Biochemist: What surface does this nanobody cover on its target, glycine cleavage system protein H from Victivallis vadensis?

The target sequence is: MKLYCKEHLWLERRGNDWLLGLTDYAIAMLGEIIWLEFSNSLDCEQGTAIVTLESSKIAWEIVSPVTAEVIEWNPRLQDDPGLLNRSPEQQGWFCRLRNVQPDPSVWMPCEAYLNYTEGL

The starting nanobody is: QVQLQESGGGLVQAGGSLRLSCAASGTSMDKNTVGWYRQAPGKEREFVATIFSSGRTRYADSVKGRFTISRDNAKNTVYLQMNSLKPEDTAVYYCAVIVNEFDFEFYWGQGTQVTVSS

Predicted complex (target, then binder):
Amino acid sequence: MKLYCKEHLWLERRGNDWLLGLTDYAIAMLGEIIWLEFSNSLDCEQGTAIVTLESSKIAWEIVSPVTAEVIEWNPRLQDDPGLLNRSPEQQGWFCRLRNVQPDPSVWMPCEAYLNYTEGL
Amino acid sequence: QVQLQESGGGLVQAGGSLRLSCAASGTSMDKNTVGWYRQAPGKEREFVATIFSSGRTRYADSVKGRFTISRDNAKNTVYLQMNSLKPEDTAVYYCAVIVNEFDFEFYWGQGTQVTVSS
Repeated sequence: MKLYCKEHLWLERRGNDWLLGLTDYAIAMLGEIIWLEFSNSLDCEQGTAIVTLESSKIAWEIVSPVTAEVIEWNPRLQDDPGLLNRSPEQQGWFCRLRNVQPDPSVWMPCEAYLNYTEGL
Repeated sequence: QVQLQESGGGLVQAGGSLRLSCAASGTSMDKNTVGWYRQAPGKEREFVATIFSSGRTRYADSVKGRFTISRDNAKNTVYLQMNSLKPEDTAVYYCAVIVNEFDFEFYWGQGTQVTVSS
């Protein structure tokens, strides 16, 4: 199950855990990712910074869309920021989270997200 | 409507200093991520410095230790203090603000020319 929010993040269920990452749409708008930095915290609170990145167009401080325990930060992405361009919704995940309860008023399925981005 | 106006550019000799200003109307600079970018003739626009809404700052490696970004909330203005200028810093400098993270809504100023003579 894969869910999307208006902040252009996705959540994908993996057993009891969830992967969190940045959508294809966001990457298209940002362009080439030159560097990124994780907070590397063991947990995240909604609204606190989890990823800071620089693209060819802007620098962006991404805040967590959820409050959760962080099980793992993606070491491949940390070593290779370009992975976010090549595979944003597959291999380019930011972190693996536990204890996520996606609010259905915030998180939407892919078709609803595509409709949302078409209106931008 | 958000409008940005850069100022403070000009001609300076290598080793000199300039302070660029980016004044905003239609948005508050103290709650937005604001960045400085530059574009030299025949090159792509490149990142220079950012001050995030959190107050954290980040610099391109080429300017670390020489440039300082800061914010003056009373004047709704972001500054770029540029010291120890080099000919390779010659470019049009733009400020940009992210008003709405949800929409990737960012606004750019018209740019201010910085020319560093050797």

Structural biologist: The modelled site spans several strands, with neighbouring loops and helices, and mixes hydrophobic side chains with glutamates. All structures here, and all judgements of how a change affects binding, are computed rather than measured. Numbering runs sequentially along each chain, without an antibody scheme.

Biochemist: The first mutant changes Thr33 to Ile in CDR1, with Ile98 to Ser and Asn100 to Ser in CDR3. What happens?

Structural biologist: Predicted affinity is higher, making this the best design so far. The starting nanobody cannot be placed reliably, but now Ile33 rests against the target's Ala59, Trp60 and Glu61. Ser98 hydrogen-bonds to the Ala59 backbone and touches Trp60, while Ser100 has no consistent partner. A hydrophobic group and a small hydroxyl plausibly suit this strand, though no single change can take the credit.

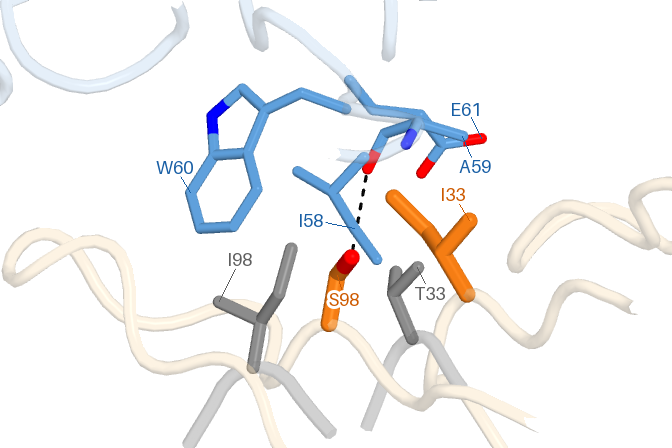
Thr33 to Ile and Ile98 to Ser beside target Ile58, Ala59, Trp60 and Glu61, with old side chains gray, new ones orange and target residues blue. Here and below, any dashes link polar atoms that lie close in one sampled model; the text follows the consensus of the predictions, so the two can differ.

Biochemist: On that background, what about Ser98 to Pro, Phe102 to Asn and Phe104 to Tyr in CDR3?

Structural biologist: Predicted affinity is about the same, so these are not kept. Pro98 still meets target Trp60 but loses the bond to Ala59. Asn102 keeps the contacts with target Glu7 and His8 and adds a hydrogen bond to Tyr116. Tyr104 stays on the target's hydrophobic patch of Ala26, Met29, Leu30 and Trp60, but leaves His8. Gains and losses may cancel.

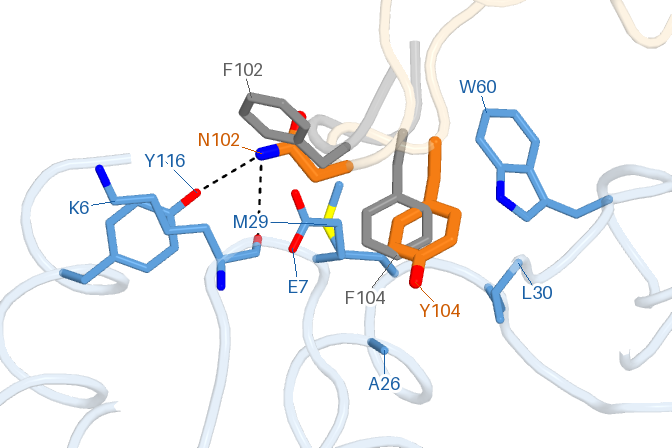
Phe104 to Tyr and Phe102 to Asn, with target residues including Glu7, Met29, Trp60 and Tyr116.

Biochemist: And Phe52 to Ser, in CDR2?

Structural biologist: It is expected to enhance affinity and is carried forward. The phenylalanine lies against target Thr52, Ala59 and Glu61, whereas serine only grazes Glu61. Framework Tyr37 gains a hydrogen bond to the target's Ala59 backbone, and binder Thr50 and Arg58 lose contacts with target Glu54. Those shifts also appear in the previous mutant, so they hardly explain the gain. Perhaps the ring crowds the strand.

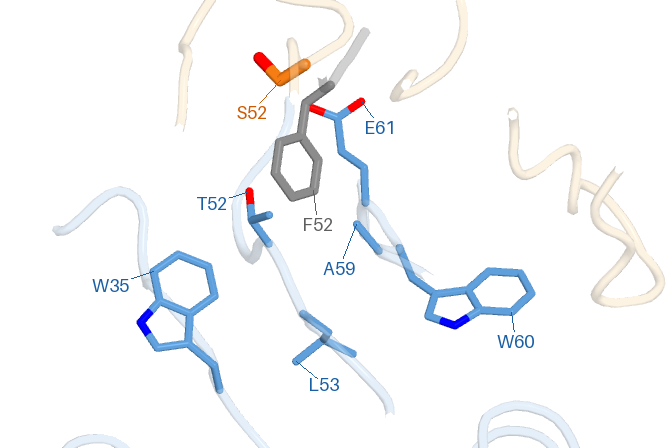
Phe52 to Ser near target Thr52, Ala59 and Glu61.

Biochemist: What comes of Phe102 to Gln, Phe104 to Leu and Glu105 to Met?

Structural biologist: The modelled interaction gets weaker, and the mutant has no dependable placement. In the best design so far, Phe102 lies against target Lys6, Phe104 covers His8 and the hydrophobic patch, and Glu105 just brushes Trp60. Removing two rings may cost CDR3 useful packing, but the three effects cannot be separated.

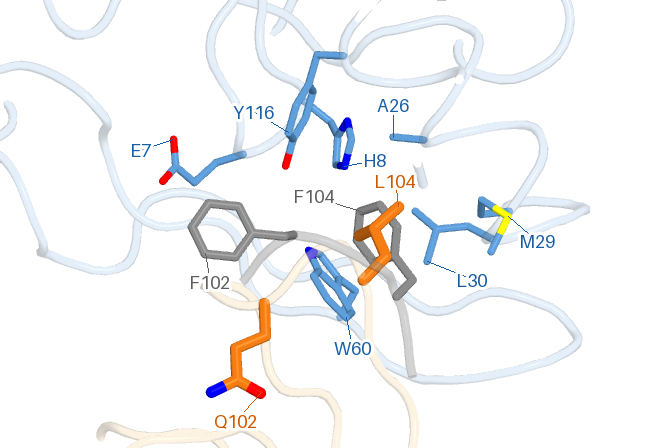
Phe104 to Leu and Phe102 to Gln, with target residues including His8, Met29, Leu30 and Trp60.

Biochemist: Back in CDR2, how about Ser52 to Asn, Ser53 to Asn and Arg56 to Leu?

Structural biologist: Together they are predicted to destabilize the complex greatly. Beforehand, Ser53 hydrogen-bonds to target Glu61 through both backbone and side chain, and Arg56 forms a salt bridge with target Glu37. Leucine cannot pair with that charge, and the larger asparagines may fit poorly. That is inference, since the mutant's position is uncertain.

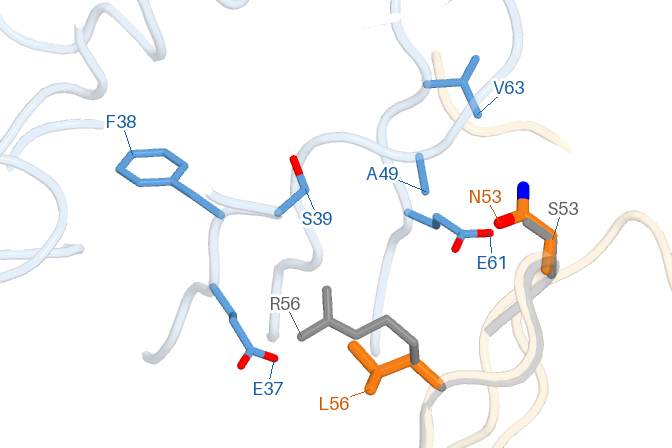
Arg56 to Leu and Ser53 to Asn, laid onto the earlier design's pose, near target Glu37 and Glu61.

Biochemist: What does Ile33 to Arg do alone?

Structural biologist: Predicted affinity is far lower, and no convincing arrangement emerges. Arginine might seem a natural partner for target Glu61, but isoleucine also sits against Ala59 and Trp60. A long, charged side chain probably fits badly where a compact hydrophobic one lies on the strand.

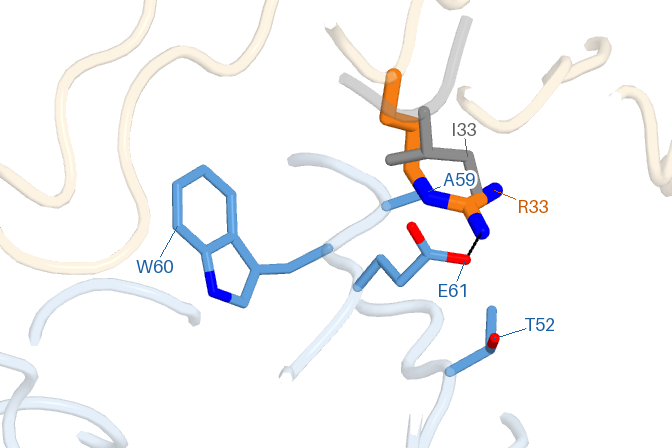
Ile33 to Arg beside target Thr52, Ala59, Trp60 and Glu61.

Biochemist: And Ser54 to Thr, in CDR2?

Structural biologist: The modelled interaction is essentially unchanged, and serine stays. It only skims target Glu61, and threonine makes no lasting contact, so little seems to be at stake for either.

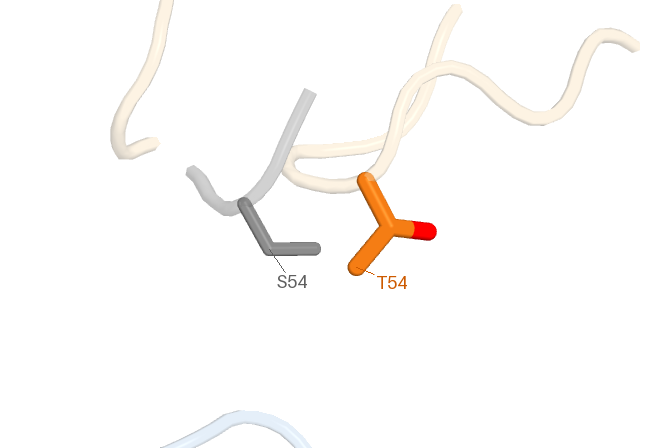
Ser54 to Thr, with no target residue close enough to draw.

Biochemist: What about Glu101 to Thr, in CDR3?

Structural biologist: This is predicted to strengthen binding greatly, and it becomes the best design so far. The glutamate sits close to target Glu7, putting two negative charges together. Threonine removes that pairing and nestles against target Trp60. Binder Ile33 also gains a backbone hydrogen bond to target Glu61, and binder Phe104 reaches target Tyr25. Relief of repulsion probably helps the loops settle.

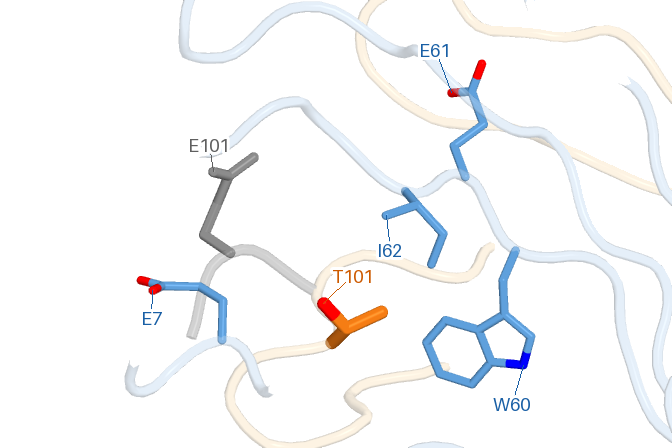
Glu101 to Thr, with the old binder laid onto the new pose, near target Glu7, Trp60, Glu61 and Ile62.

Biochemist: From there, what follows from Arg56 to Ser, Arg58 to Leu and Ala96 to Val?

Structural biologist: They are expected to reduce affinity sharply, leaving the binding geometry unresolved. Arg56 can no longer pair with target Glu37. Arg58, which by now leans on target Trp35 and forms a salt bridge with Glu54, loses its charge too. Valine may also crowd target Ile58, which Ala96 touches. Any of these could contribute.

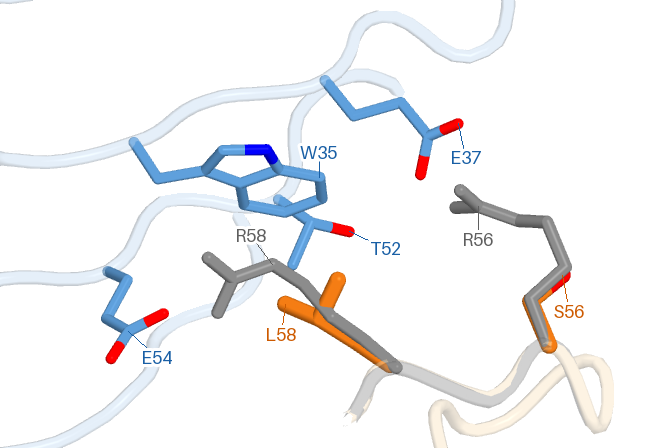
Arg58 to Leu and Arg56 to Ser, laid onto the earlier design's pose, near target Trp35, Glu37 and Glu54.

Biochemist: How does Thr50 to Ser, in CDR2, fare?

Structural biologist: The modelled interaction gets much weaker. Threonine has only a glancing contact with target Ala59, and serine has no steady one. Binder Ile33 loses its backbone bond to target Glu61. The missing methyl group might support the loop, but the contacts do not explain so large an effect.

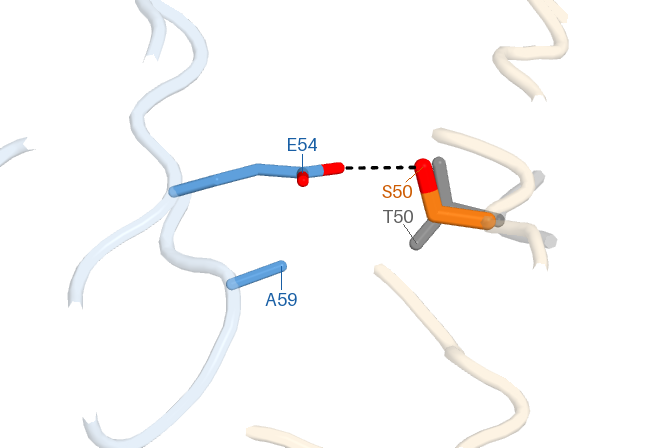
Thr50 to Ser near target Glu54 and Ala59.

Biochemist: And Phe102 to Gly?

Structural biologist: It is predicted to weaken binding markedly. Phe102 contacts target Lys6 and makes a backbone hydrogen bond to His8, which glycine scarcely reaches. Binder Ala96 and Thr101 also lose their packing, and Ile33 its backbone bond. Since asparagine is tolerated here in an earlier combination, glycine's flexibility may matter more than the missing ring.

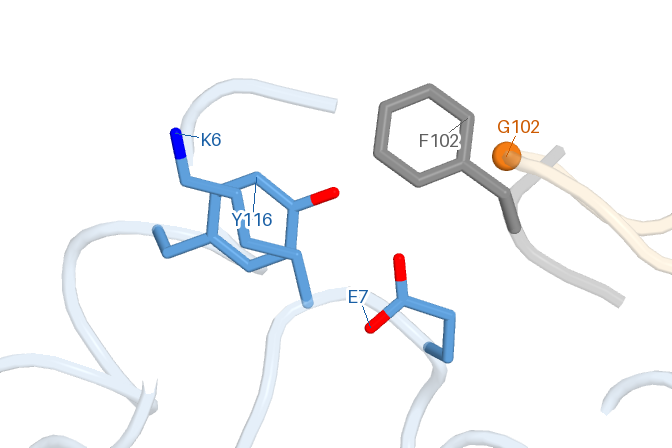
Phe102 to Gly beside target Lys6, Glu7 and Tyr116.

Biochemist: What about Ser53 to Ala, Arg58 to Leu and Phe102 to Tyr together?

Structural biologist: Predicted affinity is much lower, with no trustworthy placement. Alanine lacks the hydroxyl that bonds to target Glu61, and leucine cannot form the salt bridge to target Glu54. Tyrosine preserves a ring at 102, so the CDR2 changes look the likelier causes, though none is isolated.

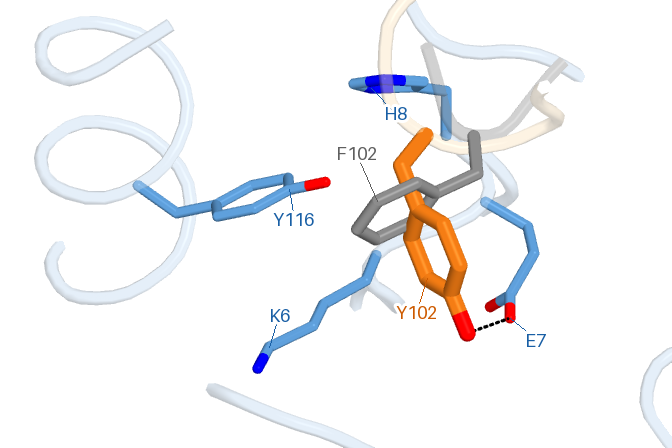
Phe102 to Tyr with target Lys6, Glu7, His8 and Tyr116.

Biochemist: Further along CDR3, what does Phe106 to Gln do?

Structural biologist: It is expected to leave affinity about the same, so phenylalanine remains. Both side chains lie against target Ile58 and Trp60, suggesting that a ring is optional. Elsewhere, binder Ser98 and Ser100 gain contacts while Thr101 and Phe104 give some up.

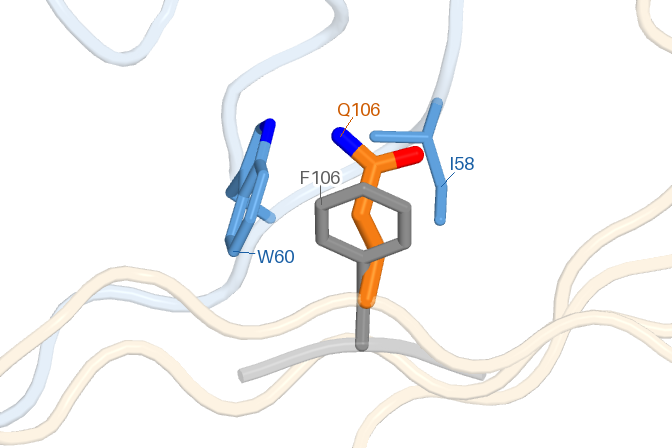
Phe106 to Gln beside target Ile58 and Trp60.

Biochemist: And Arg58 to Tyr?

Structural biologist: That is predicted to destabilize the complex severely. Tyrosine keeps contact with target Trp35, adds Thr52 and hydrogen-bonds to Glu37, and framework Tyr37 and Phe47 gain contacts too. However, the salt bridge to target Glu54 disappears, along with binder Ile33's backbone bond and Ala96's packing. The added contacts apparently cannot replace the charge pair.

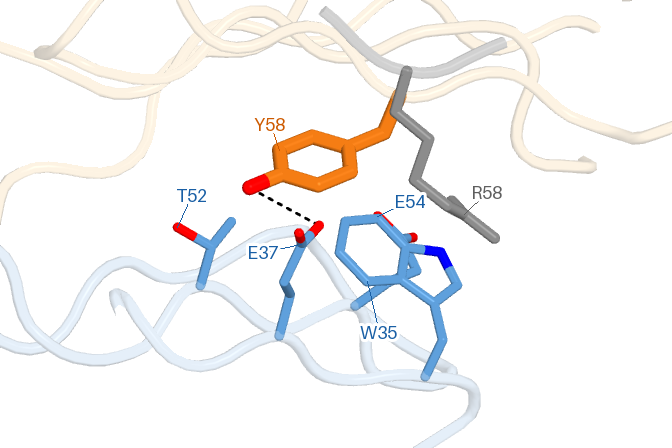
Arg58 to Tyr among target Trp35, Glu37, Thr52 and Glu54.

Biochemist: What happens with Glu105 to Val?

Structural biologist: Predicted affinity is lower. Either residue merely brushes target Trp60, so the cause seems indirect. Framework Trp108 comes away from target Ile58, and binder Ile33 loses its backbone bond, perhaps because branched valine alters the shape of CDR3.

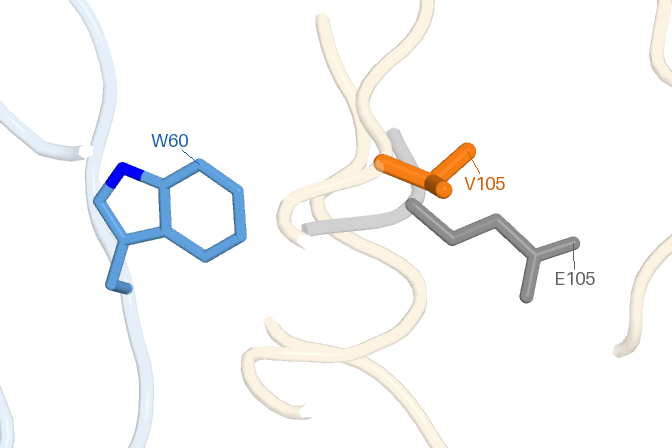
Glu105 to Val near target Trp60.

Biochemist: How about Thr101 to Phe?

Structural biologist: The modelled interaction holds roughly steady, and threonine is retained. The ring extends beyond target Trp60 to Leu22, Ala26, Leu30 and Ile62. That hydrophobic gain may be offset as binder Ile33 loses its backbone bond and framework Tyr37 leaves target Ile58.

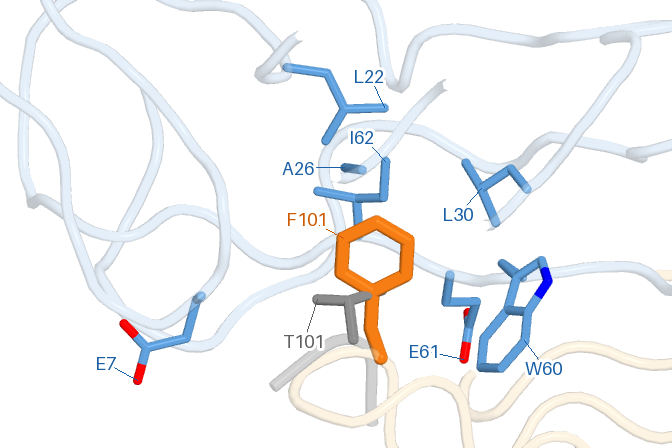
Thr101 to Phe with target residues including Leu22, Ala26, Leu30, Trp60 and Ile62.

Biochemist: And Arg58 to Thr?

Structural biologist: It is expected to reduce affinity greatly, and the nanobody cannot be positioned with confidence. Short, neutral threonine is unlikely to replace arginine against target Trp35 and cannot form a salt bridge with Glu54. Together with the tyrosine mutant, this suggests a need for a long, positive side chain.

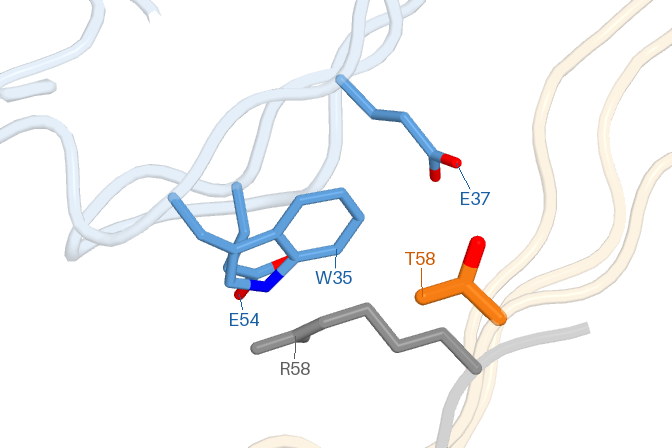
Arg58 to Thr near target Trp35, Glu37 and Glu54.

Biochemist: What does Thr101 to His do?

Structural biologist: Predicted affinity is far lower. Histidine hardly meets target Trp60, where threonine packs. Binder Ile33's backbone bond goes too, but that also happens with phenylalanine at no net cost. The polar ring probably offers no compensating hydrophobic contact, so removing the original negative charge may be only part of what this position needs.

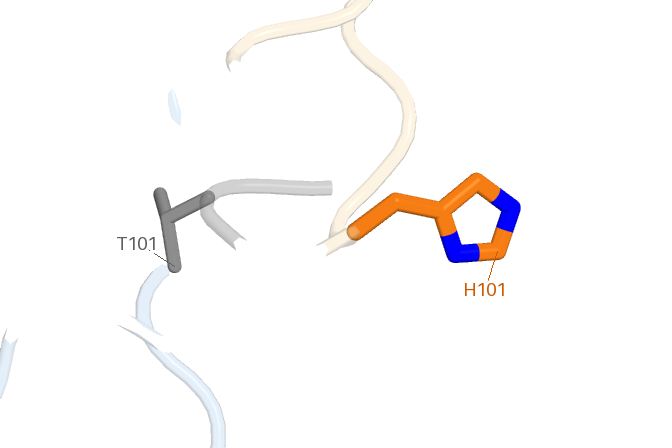
Thr101 to His, with the old binder laid onto the new pose and no target residue close enough to draw.

Biochemist: Which design comes out best overall?

Structural biologist: The one combining Thr33 to Ile, Phe52 to Ser, Ile98 to Ser, Asn100 to Ser and Glu101 to Thr. Its predicted affinity is far higher than the starting nanobody's, and its interface is modelled with moderate confidence.

Its sequence is: QVQLQESGGGLVQAGGSLRLSCAASGTSMDKNIVGWYRQAPGKEREFVATISSSGRTRYADSVKGRFTISRDNAKNTVYLQMNSLKPEDTAVYYCAVSVSTFDFEFYWGQGTQVTVSS

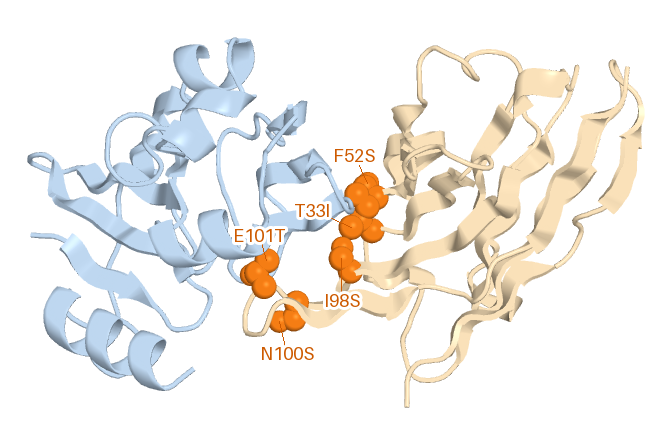
The whole final complex, with the target pale blue, the binder pale orange and side chains that differ from the start as orange spheres.

Biochemist: So what does this target want from a binder?

Structural biologist: The predictions favor a close fit along target Ile58 to Glu61. The binder supplies hydrophobic Ile33, hydrogen bonds from Ser53, Ser98 and Tyr37, and packing from Ala96, Phe106 and Trp108, with small serine preferred to phenylalanine at 52. On one side, binder Arg56 and Arg58 pair with target Glu37 and Glu54, the evidence being clearest for Arg58. On the other, binder Phe104 covers the hydrophobic helical patch, and position 101 does best with an uncharged residue that packs against target Trp60, either threonine or phenylalanine.

The predictions tolerate threonine at binder position 54 and glutamine at 106. They disfavor glutamate or histidine at 101, arginine at 33, glycine at 102 and neutral replacements for Arg58. They also favor keeping Thr50 over serine and Glu105 over valine, even though both residues make very little contact with the target.